# Shaping a minibinder against an Aeromonas sobria DUF1566 protein

We begin with an 86-residue minibinder that lays two of its strands along an extended stretch of its target, a DUF1566 domain-containing protein from Aeromonas sobria.

Here is the target: NAEAKLTVTYLSIGDFTPPVKGMGWNDADAYCKGLTPPGRLPTAFELQSLFINSTSATAIDQTNYEMCNTYGWPLYNKCGGGTNWYWTIQNTTTSQTTHYIVSMLSGSSKANLSSDSDPLNTTCIH

And here is the starting design: MEEKTRFANSTLEYKGKTYQLLAKVKLKGDKFDVELEVELDPETEEEIIKILKAVFKKNYDKFFNGKPISVIVSVDEDGGILVSIN

Predicted structure:
């Protein structure tokens, strides 16, 4: 017989920095890397994990406002936000830098093909 | 039955290696589908996914309520998996 030890934990609100509004991707990347200690933009899985683990949602695409109402995270027209979308570290292509984004209203992820200059929300993880 | 999703950070010590894995887990009826964020070689990934599924099935209430899980798993020579509570 072979033995394995398994520990399972869950990302939670405290693993992420308080969000900052109105940054393009390059500014968001530099912001996270400039933290003490240095951080990074999250992956789409990491943001989706936070959405599921921190709200009452049981699936992606279950819309709710708990990220704002409970935690103060900006969403479109809520908690001072102009958008639901949060930057990820993940590139969508190899030739031009566009990145995946995650809605913290629903956990939905998509490629942001319009521009890395879009002023979206930024949170960092270590 | 509706699909349910959870994401779990898993630290697995197995066969002399330690894996740090973020898993997307979907429950459809009585089936657990597991997708790992990182790519592993196919044989290793299959073994790890079997272990994760067995643990999540045995610890359903903790998993679905976001409670930490800490367990020891025994894998026999036939690939059978026994999960114990630590």

Every structure and binding outcome we discuss is a computed prediction, with no measurement behind it.

The binder's first and fourth strands flank the target's N-terminal strand and hydrogen-bond to its backbone. Binder L12, L52 and V55 gather around target L6, while F63, on the binder's helix, meets target Y10. Nearby, binder F7, L22, K24, E35 and E37 surround F45 on a target helix.

At each step we make one substitution in the parent sequence, meaning the best design so far.

## 1. N9T

The interaction made by the N9T variant is predicted to lose a great deal of strength against the parent sequence. In the binder's first strand, asparagine pairs with the backbone of target T9 and rests against target L11. Threonine keeps the pairing but loses L11, and binder E37 gives up its hydrogen bond to target T43. Threonine generally suits strands, but its branched shape may fit this spot poorly.

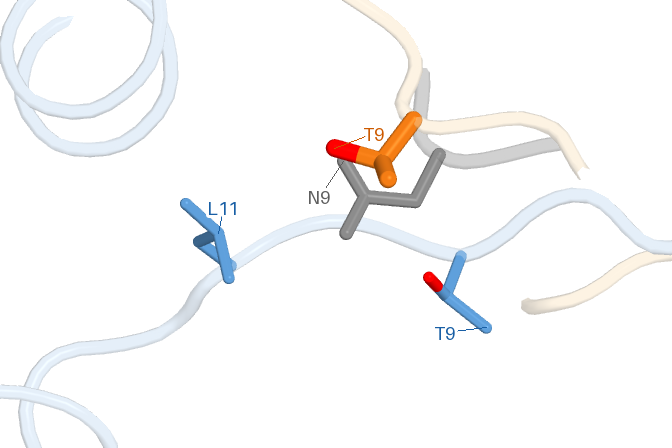
Binder N9T beside target T9 and L11, with the old side chain in gray, the new one in orange and target residues in blue. Each close-up shows one of several predicted models, with close polar atoms joined by dashes; a bond that most other predictions lack is treated as absent in the text.

## 2. E37Y

For E37Y, the model expects binding to fall sharply. This loop glutamate hydrogen-bonds to target T43 and touches F45, although it sits near the like charge of target E46. Tyrosine removes that charge but finds no lasting contact, and the backbone bond from binder T5 to target T58 disappears. Perhaps the ring is too bulky to settle here.

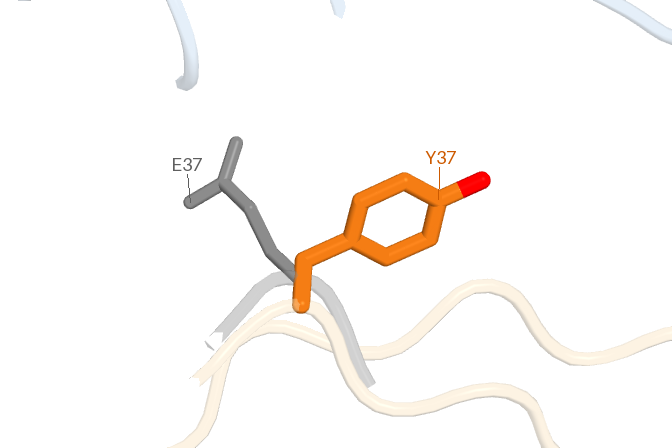
E37Y with the old binder laid onto the new pose, and no target residue near enough to draw.

## 3. F63L

The F63L variant, set against the parent sequence, is a stronger predicted binder of the target. Both side chains reach from the binder's helix to target Y10. Elsewhere, binder R6 gains contact with target N53, and binder A8 leaves Y10. Leucine is still hydrophobic but smaller, so it may nestle more comfortably against the tyrosine ring. We carry F63L forward.

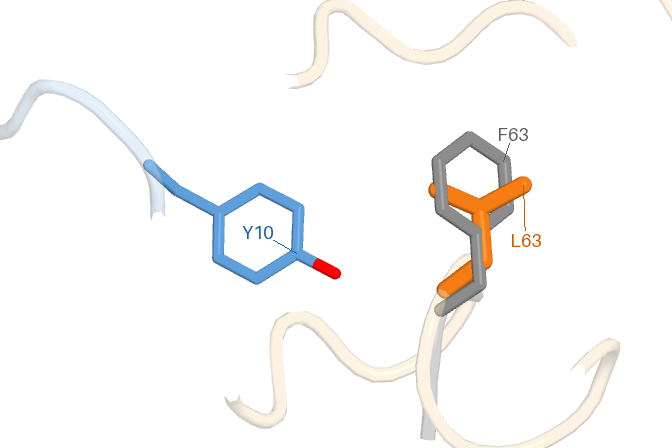
Binder F63L next to target Y10.

## 4. P68V

In the prediction, P68V looks like a much worse binder than the parent sequence. The loop proline only grazes target V8 and Y10, and valine is similarly marginal against target T7, V8 and T9. The larger changes are remote: binder F7 leaves target F45, and binder T5 loses its backbone bond to target T58. Proline's rigidity may help position the fourth strand, which follows immediately.

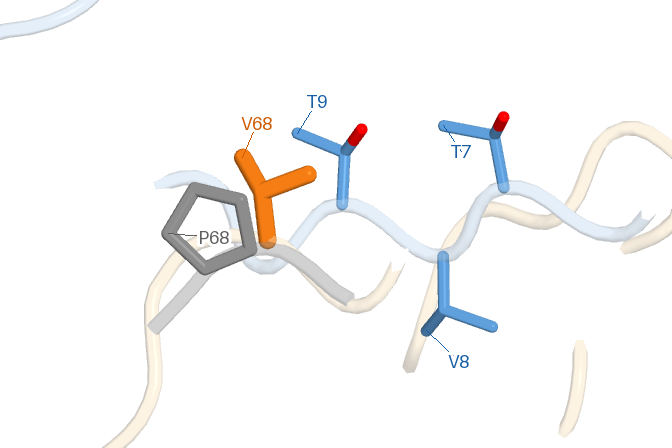
P68V near target T7, V8 and T9, with the old binder laid onto the new pose.

## 5. R6Y

The modelled interaction of the R6Y variant is far weaker than that of the parent sequence. Arginine, in the first strand, lies against target N53 and hydrogen-bonds to it. With tyrosine, the binder cannot be placed reliably, so we cannot say what the ring touches. A long, flexible hydrogen-bond donor may suit this site better, but the explanation is tentative.

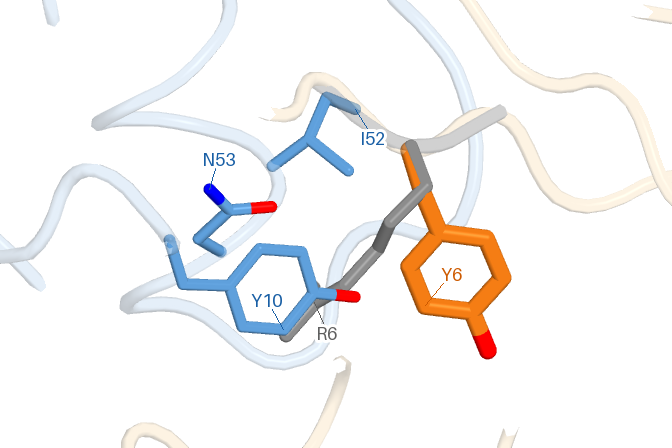
Binder R6Y with target Y10, I52 and N53.

## 6. K15W

For K15W, the model expects a steep drop in binding. Lysine in this binder loop rests on target A2, and so does tryptophan. Binder R6 slips off target N53, but the contacts offer little explanation for so large a loss. A bulky aromatic may simply be awkward in this loop.

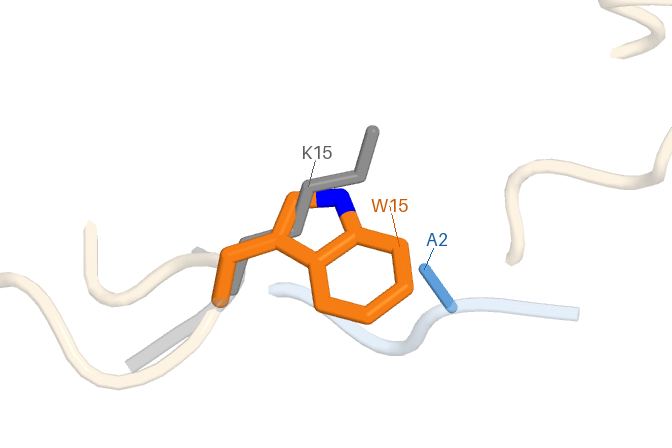
K15W beside target A2, with the old binder laid onto the new pose.

## 7. E3Q

Set against the parent sequence, E3Q is predicted to be a weaker binder. The loop glutamate brushes target T58 and A59, while glutamine brushes only T58. Binder S74 gains a hydrogen bond to target N1, and binder R6 loses target N53. The substitution removes a charge with little change in size, and these contacts do not clearly explain the cost.

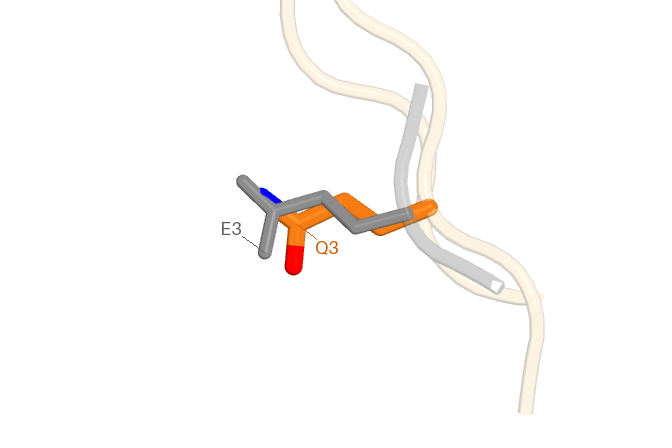
Binder E3Q, with no target residue close enough to show.

## 8. V71S

The V71S variant looks neither better nor worse than the parent sequence in the model. This fourth-strand position bonds to target L6 through its backbone, which serine does as readily as valine. Notice that binder R6 loses target N53 here too, with no evident penalty, so that contact alone is a poor guide. We keep valine.

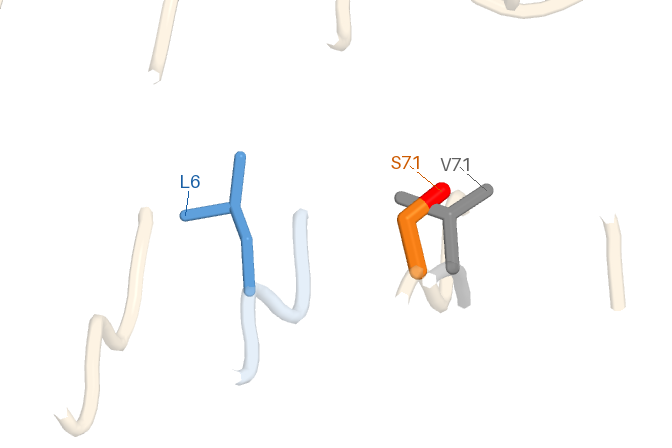
Binder V71S alongside target L6.

## 9. E37D

The interaction made by the E37D variant gains predicted strength over the parent sequence. Aspartate stays against target F45, gives up the contacts with target T43, and no longer sits close to target E46. Shortening the side chain plausibly eases the repulsion between the two acids. Tyrosine removed that repulsion too but lost F45, so a compact fit seems to matter as well. E37D joins F63L in the parent sequence.

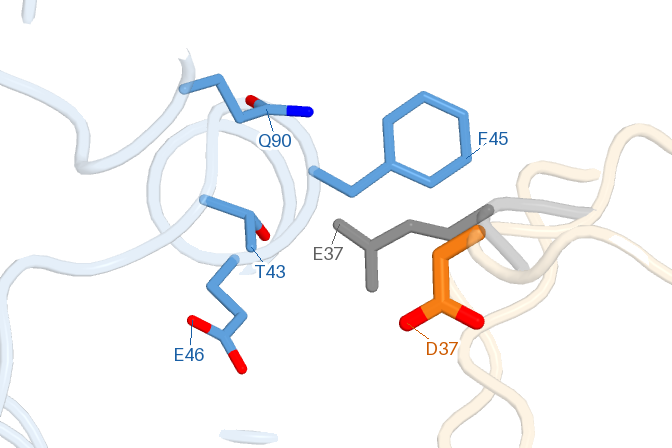
Binder E37D with target T43, F45, E46 and Q90.

## 10. K57G

For K57G, the model expects binding to fall a long way. Neither lysine nor glycine makes a persistent target contact from this position in the binder's helix, yet binder K67 loses its backbone hydrogen bond to target Y10. Glycine tends to destabilize helices, so we may be seeing a loosened support for the interface.

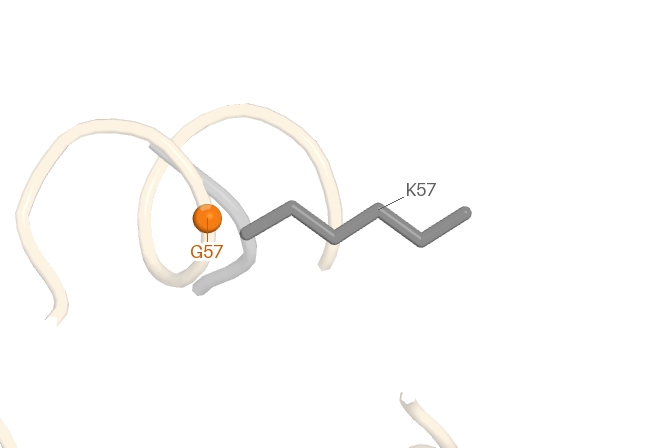
Binder K57G, with no target residue within drawing range.

## 11. L22F

The L22F variant, compared with the parent sequence, is a far weaker predicted binder. Leucine, in the second strand, contacts target F45 and E46. Phenylalanine keeps both and also reaches target L11 and S49. Touching more residues need not mean fitting better: the ring may crowd the space against the target helix.

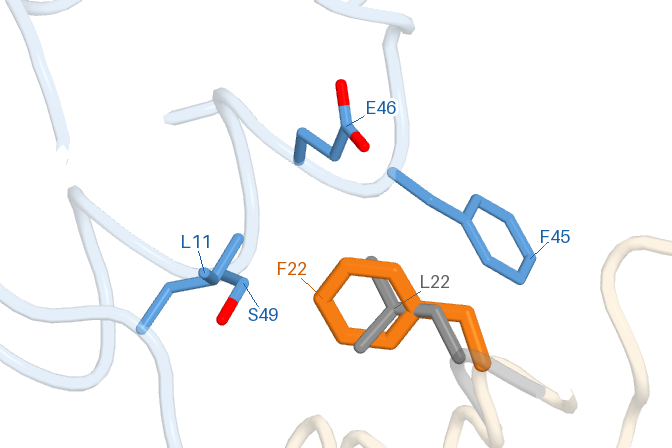
Binder L22F among target L11, F45, E46 and S49.

## 12. S74N

As modelled, S74N looks about as good a binder as the parent sequence. Serine in the fourth strand skims target N1 and A2, and asparagine skims target A2 and E3. Neither polar side chain engages firmly, which may be why the exchange matters so little. Serine stays.

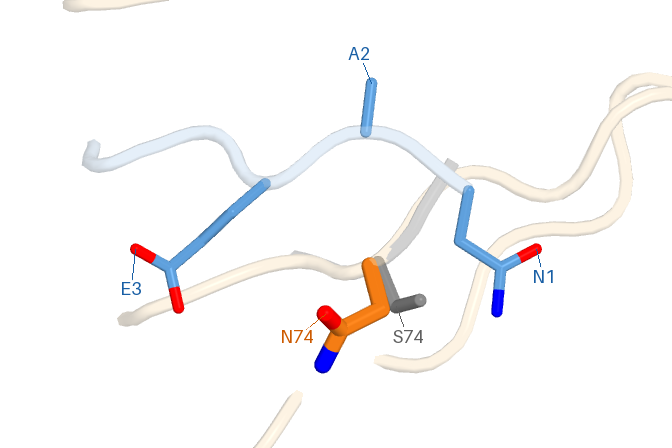
Binder S74N near target N1, A2 and E3.

## 13. Y14F

The interaction made by the Y14F variant is expected to keep the strength of the parent sequence. Either ring lies against target A4 from the binder's first strand. The hydroxyl appears dispensable, as we might expect opposite alanine's methyl group. With nothing gained, we retain tyrosine.

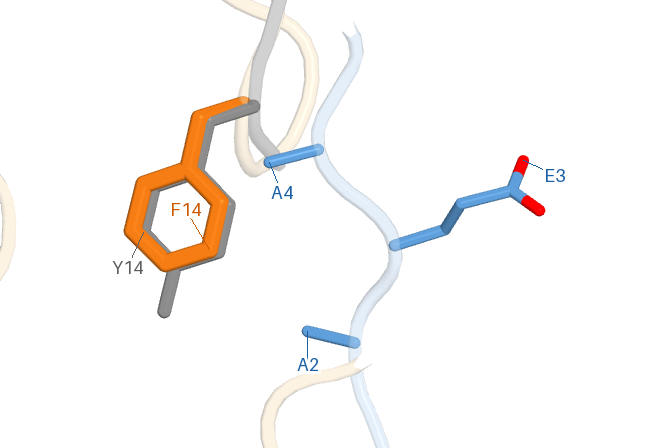
Binder Y14F beside target A2, E3 and A4.

## 14. I72T

For I72T, the model expects binding to hold. Isoleucine in the fourth strand rests against target E3, and threonine does likewise. Both are branched, strand-friendly residues, and the site seems indifferent to the added polarity. The parent sequence is unchanged.

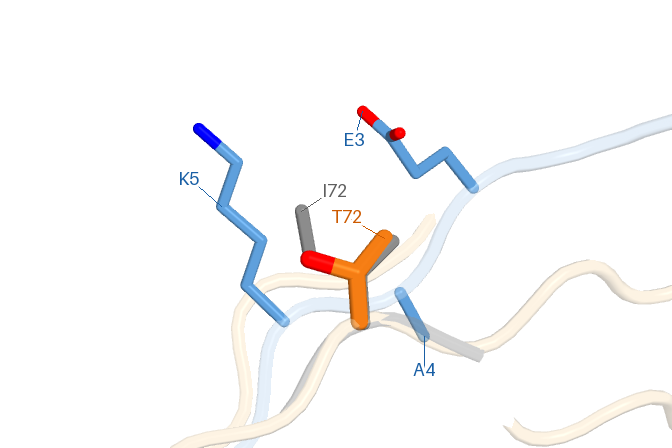
Binder I72T facing target E3, A4 and K5.

## 15. F7M

Set against the parent sequence, F7M is predicted to bind much more weakly. Phenylalanine in the first strand sits among target F45, Q48, S49 and I52. Methionine reaches all of them and adds a backbone hydrogen bond to target N53, so lost partners cannot be the explanation. A flat, rigid ring probably fills this helical patch better than a flexible chain.

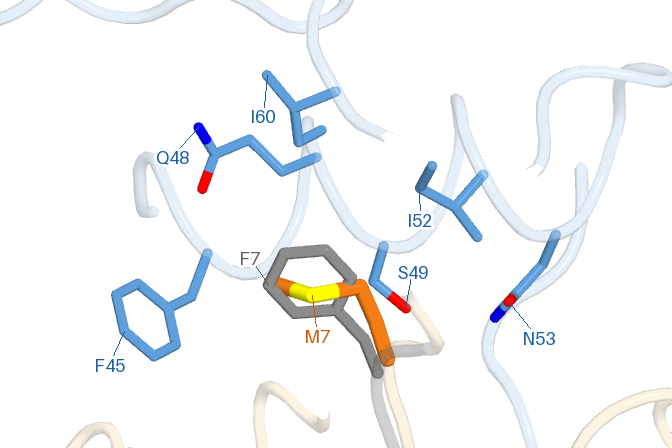
Binder F7M with target F45, Q48, S49, I52, N53 and I60.

## 16. L12I

The L12I variant looks like an even match for the parent sequence in predicted binding. Both isomers meet target L6 from the first strand, preserving a hydrophobic pairing. Binder N9 gains a hydrogen bond to target T9, and binder V71 now leans on target L6, with no net benefit. We keep leucine.

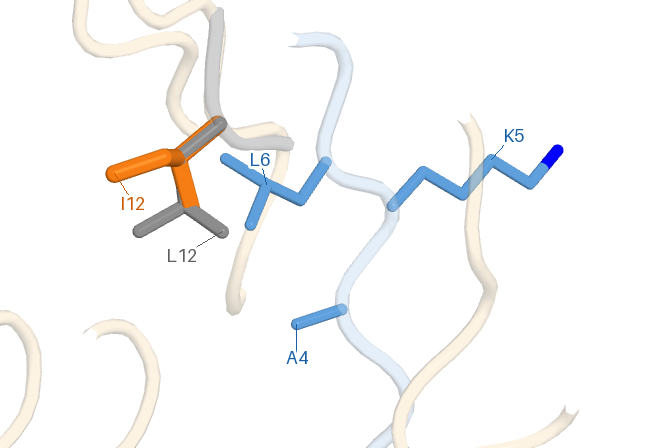
Binder L12I next to target A4, K5 and L6.

## 17. V75I

The computed interaction of the V75I variant keeps the strength of the parent sequence. In the fourth strand, valine bonds to the backbone of target A2. Isoleucine preserves that bond and also presses against A2, but the extra carbon apparently adds too little to matter. Valine remains.

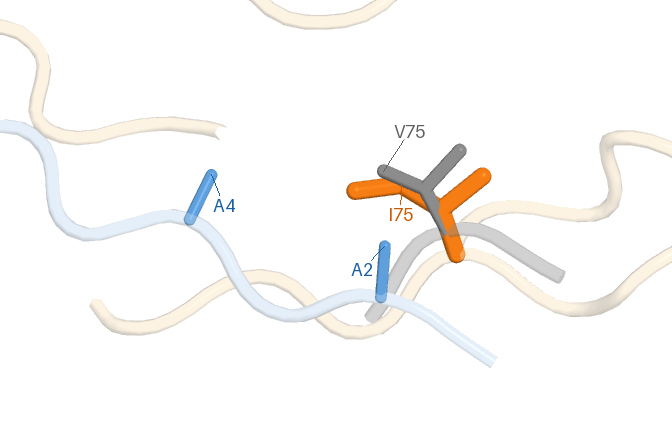
Binder V75I near target A2 and A4.

## 18. E77F

For E77F, the model expects binding to stay roughly level. The loop glutamate hardly reaches target N1, and phenylalanine finds no stable partner, although binder F7 picks up target I60. A hydrophobic ring presumably offers little when it has nothing to bury itself against. We leave glutamate in place.

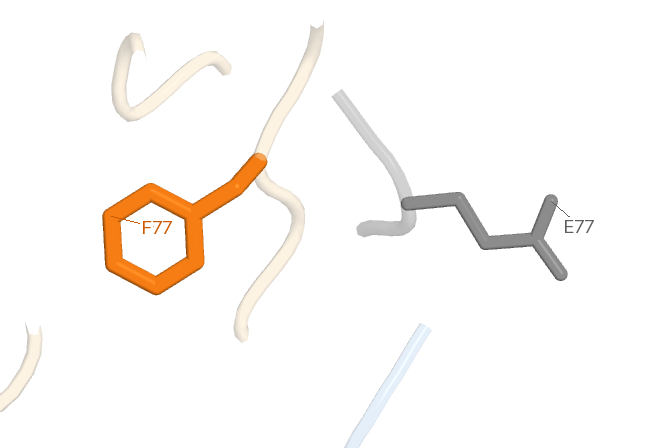
E77F with the old binder laid onto the new pose, and no target residue close enough to appear.

## 19. I72F

The I72F variant, set against the parent sequence, is an equivalent binder in the prediction. This fourth-strand side chain trades contact with target E3 for contact with target K5. Together with the threonine result, that suggests a position tolerant of both size and polarity. Isoleucine stays.

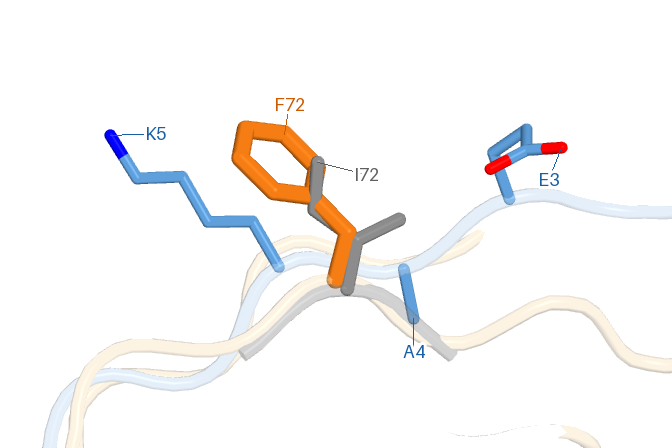
Binder I72F with target E3, K5 and the intervening A4.

## What this target wants

The best design carries F63L and E37D. It is predicted to bind far better than the starting design, and its interface is modelled with confidence.

Here is its sequence: MEEKTRFANSTLEYKGKTYQLLAKVKLKGDKFDVELDVELDPETEEEIIKILKAVFKKNYDKLFNGKPISVIVSVDEDGGILVSIN

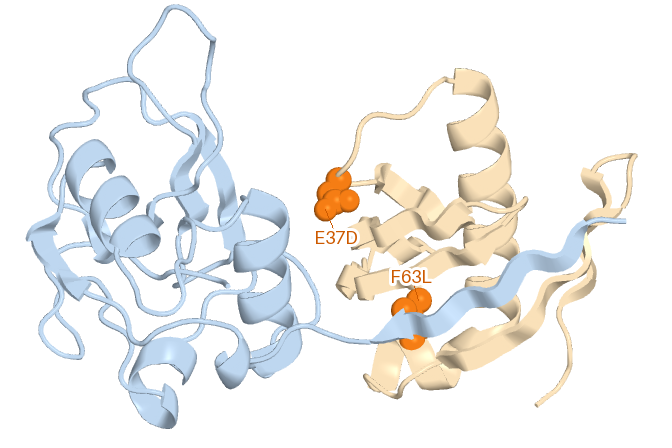
The final complex, with the target in pale blue, the binder in pale orange and the side chains that differ from the start as orange spheres.

The predictions favor a binder that holds the target's N-terminal strand from both sides. Binder N9, T11 and E13 pair with its backbone on one side, and I69, V71, V73 and V75 on the other. Hydrophobic binder residues L12, L52 and V55 cover target L6, and leucine is preferred to phenylalanine at binder position 63, against target Y10.

Around target F45, the predictions favor closely matched shapes: an aromatic ring at binder position 7, leucine at 22 and a short aspartate at 37 that keeps clear of target E46. They also favor keeping binder R6, which finishes hydrogen-bonded to the backbone of target I52, along with binder E3 and N9. Binder positions 12, 14, 71, 72, 74, 75 and 77 tolerate the substitutions tried, without predicted gain.

What the predictions disfavor is a large ring at binder position 6, 15, 22 or 37, glycine in the helix at 57, and the loss of the loop proline at 68. On this target, they reward a comfortable fit on a well-supported backbone more than additional contacts.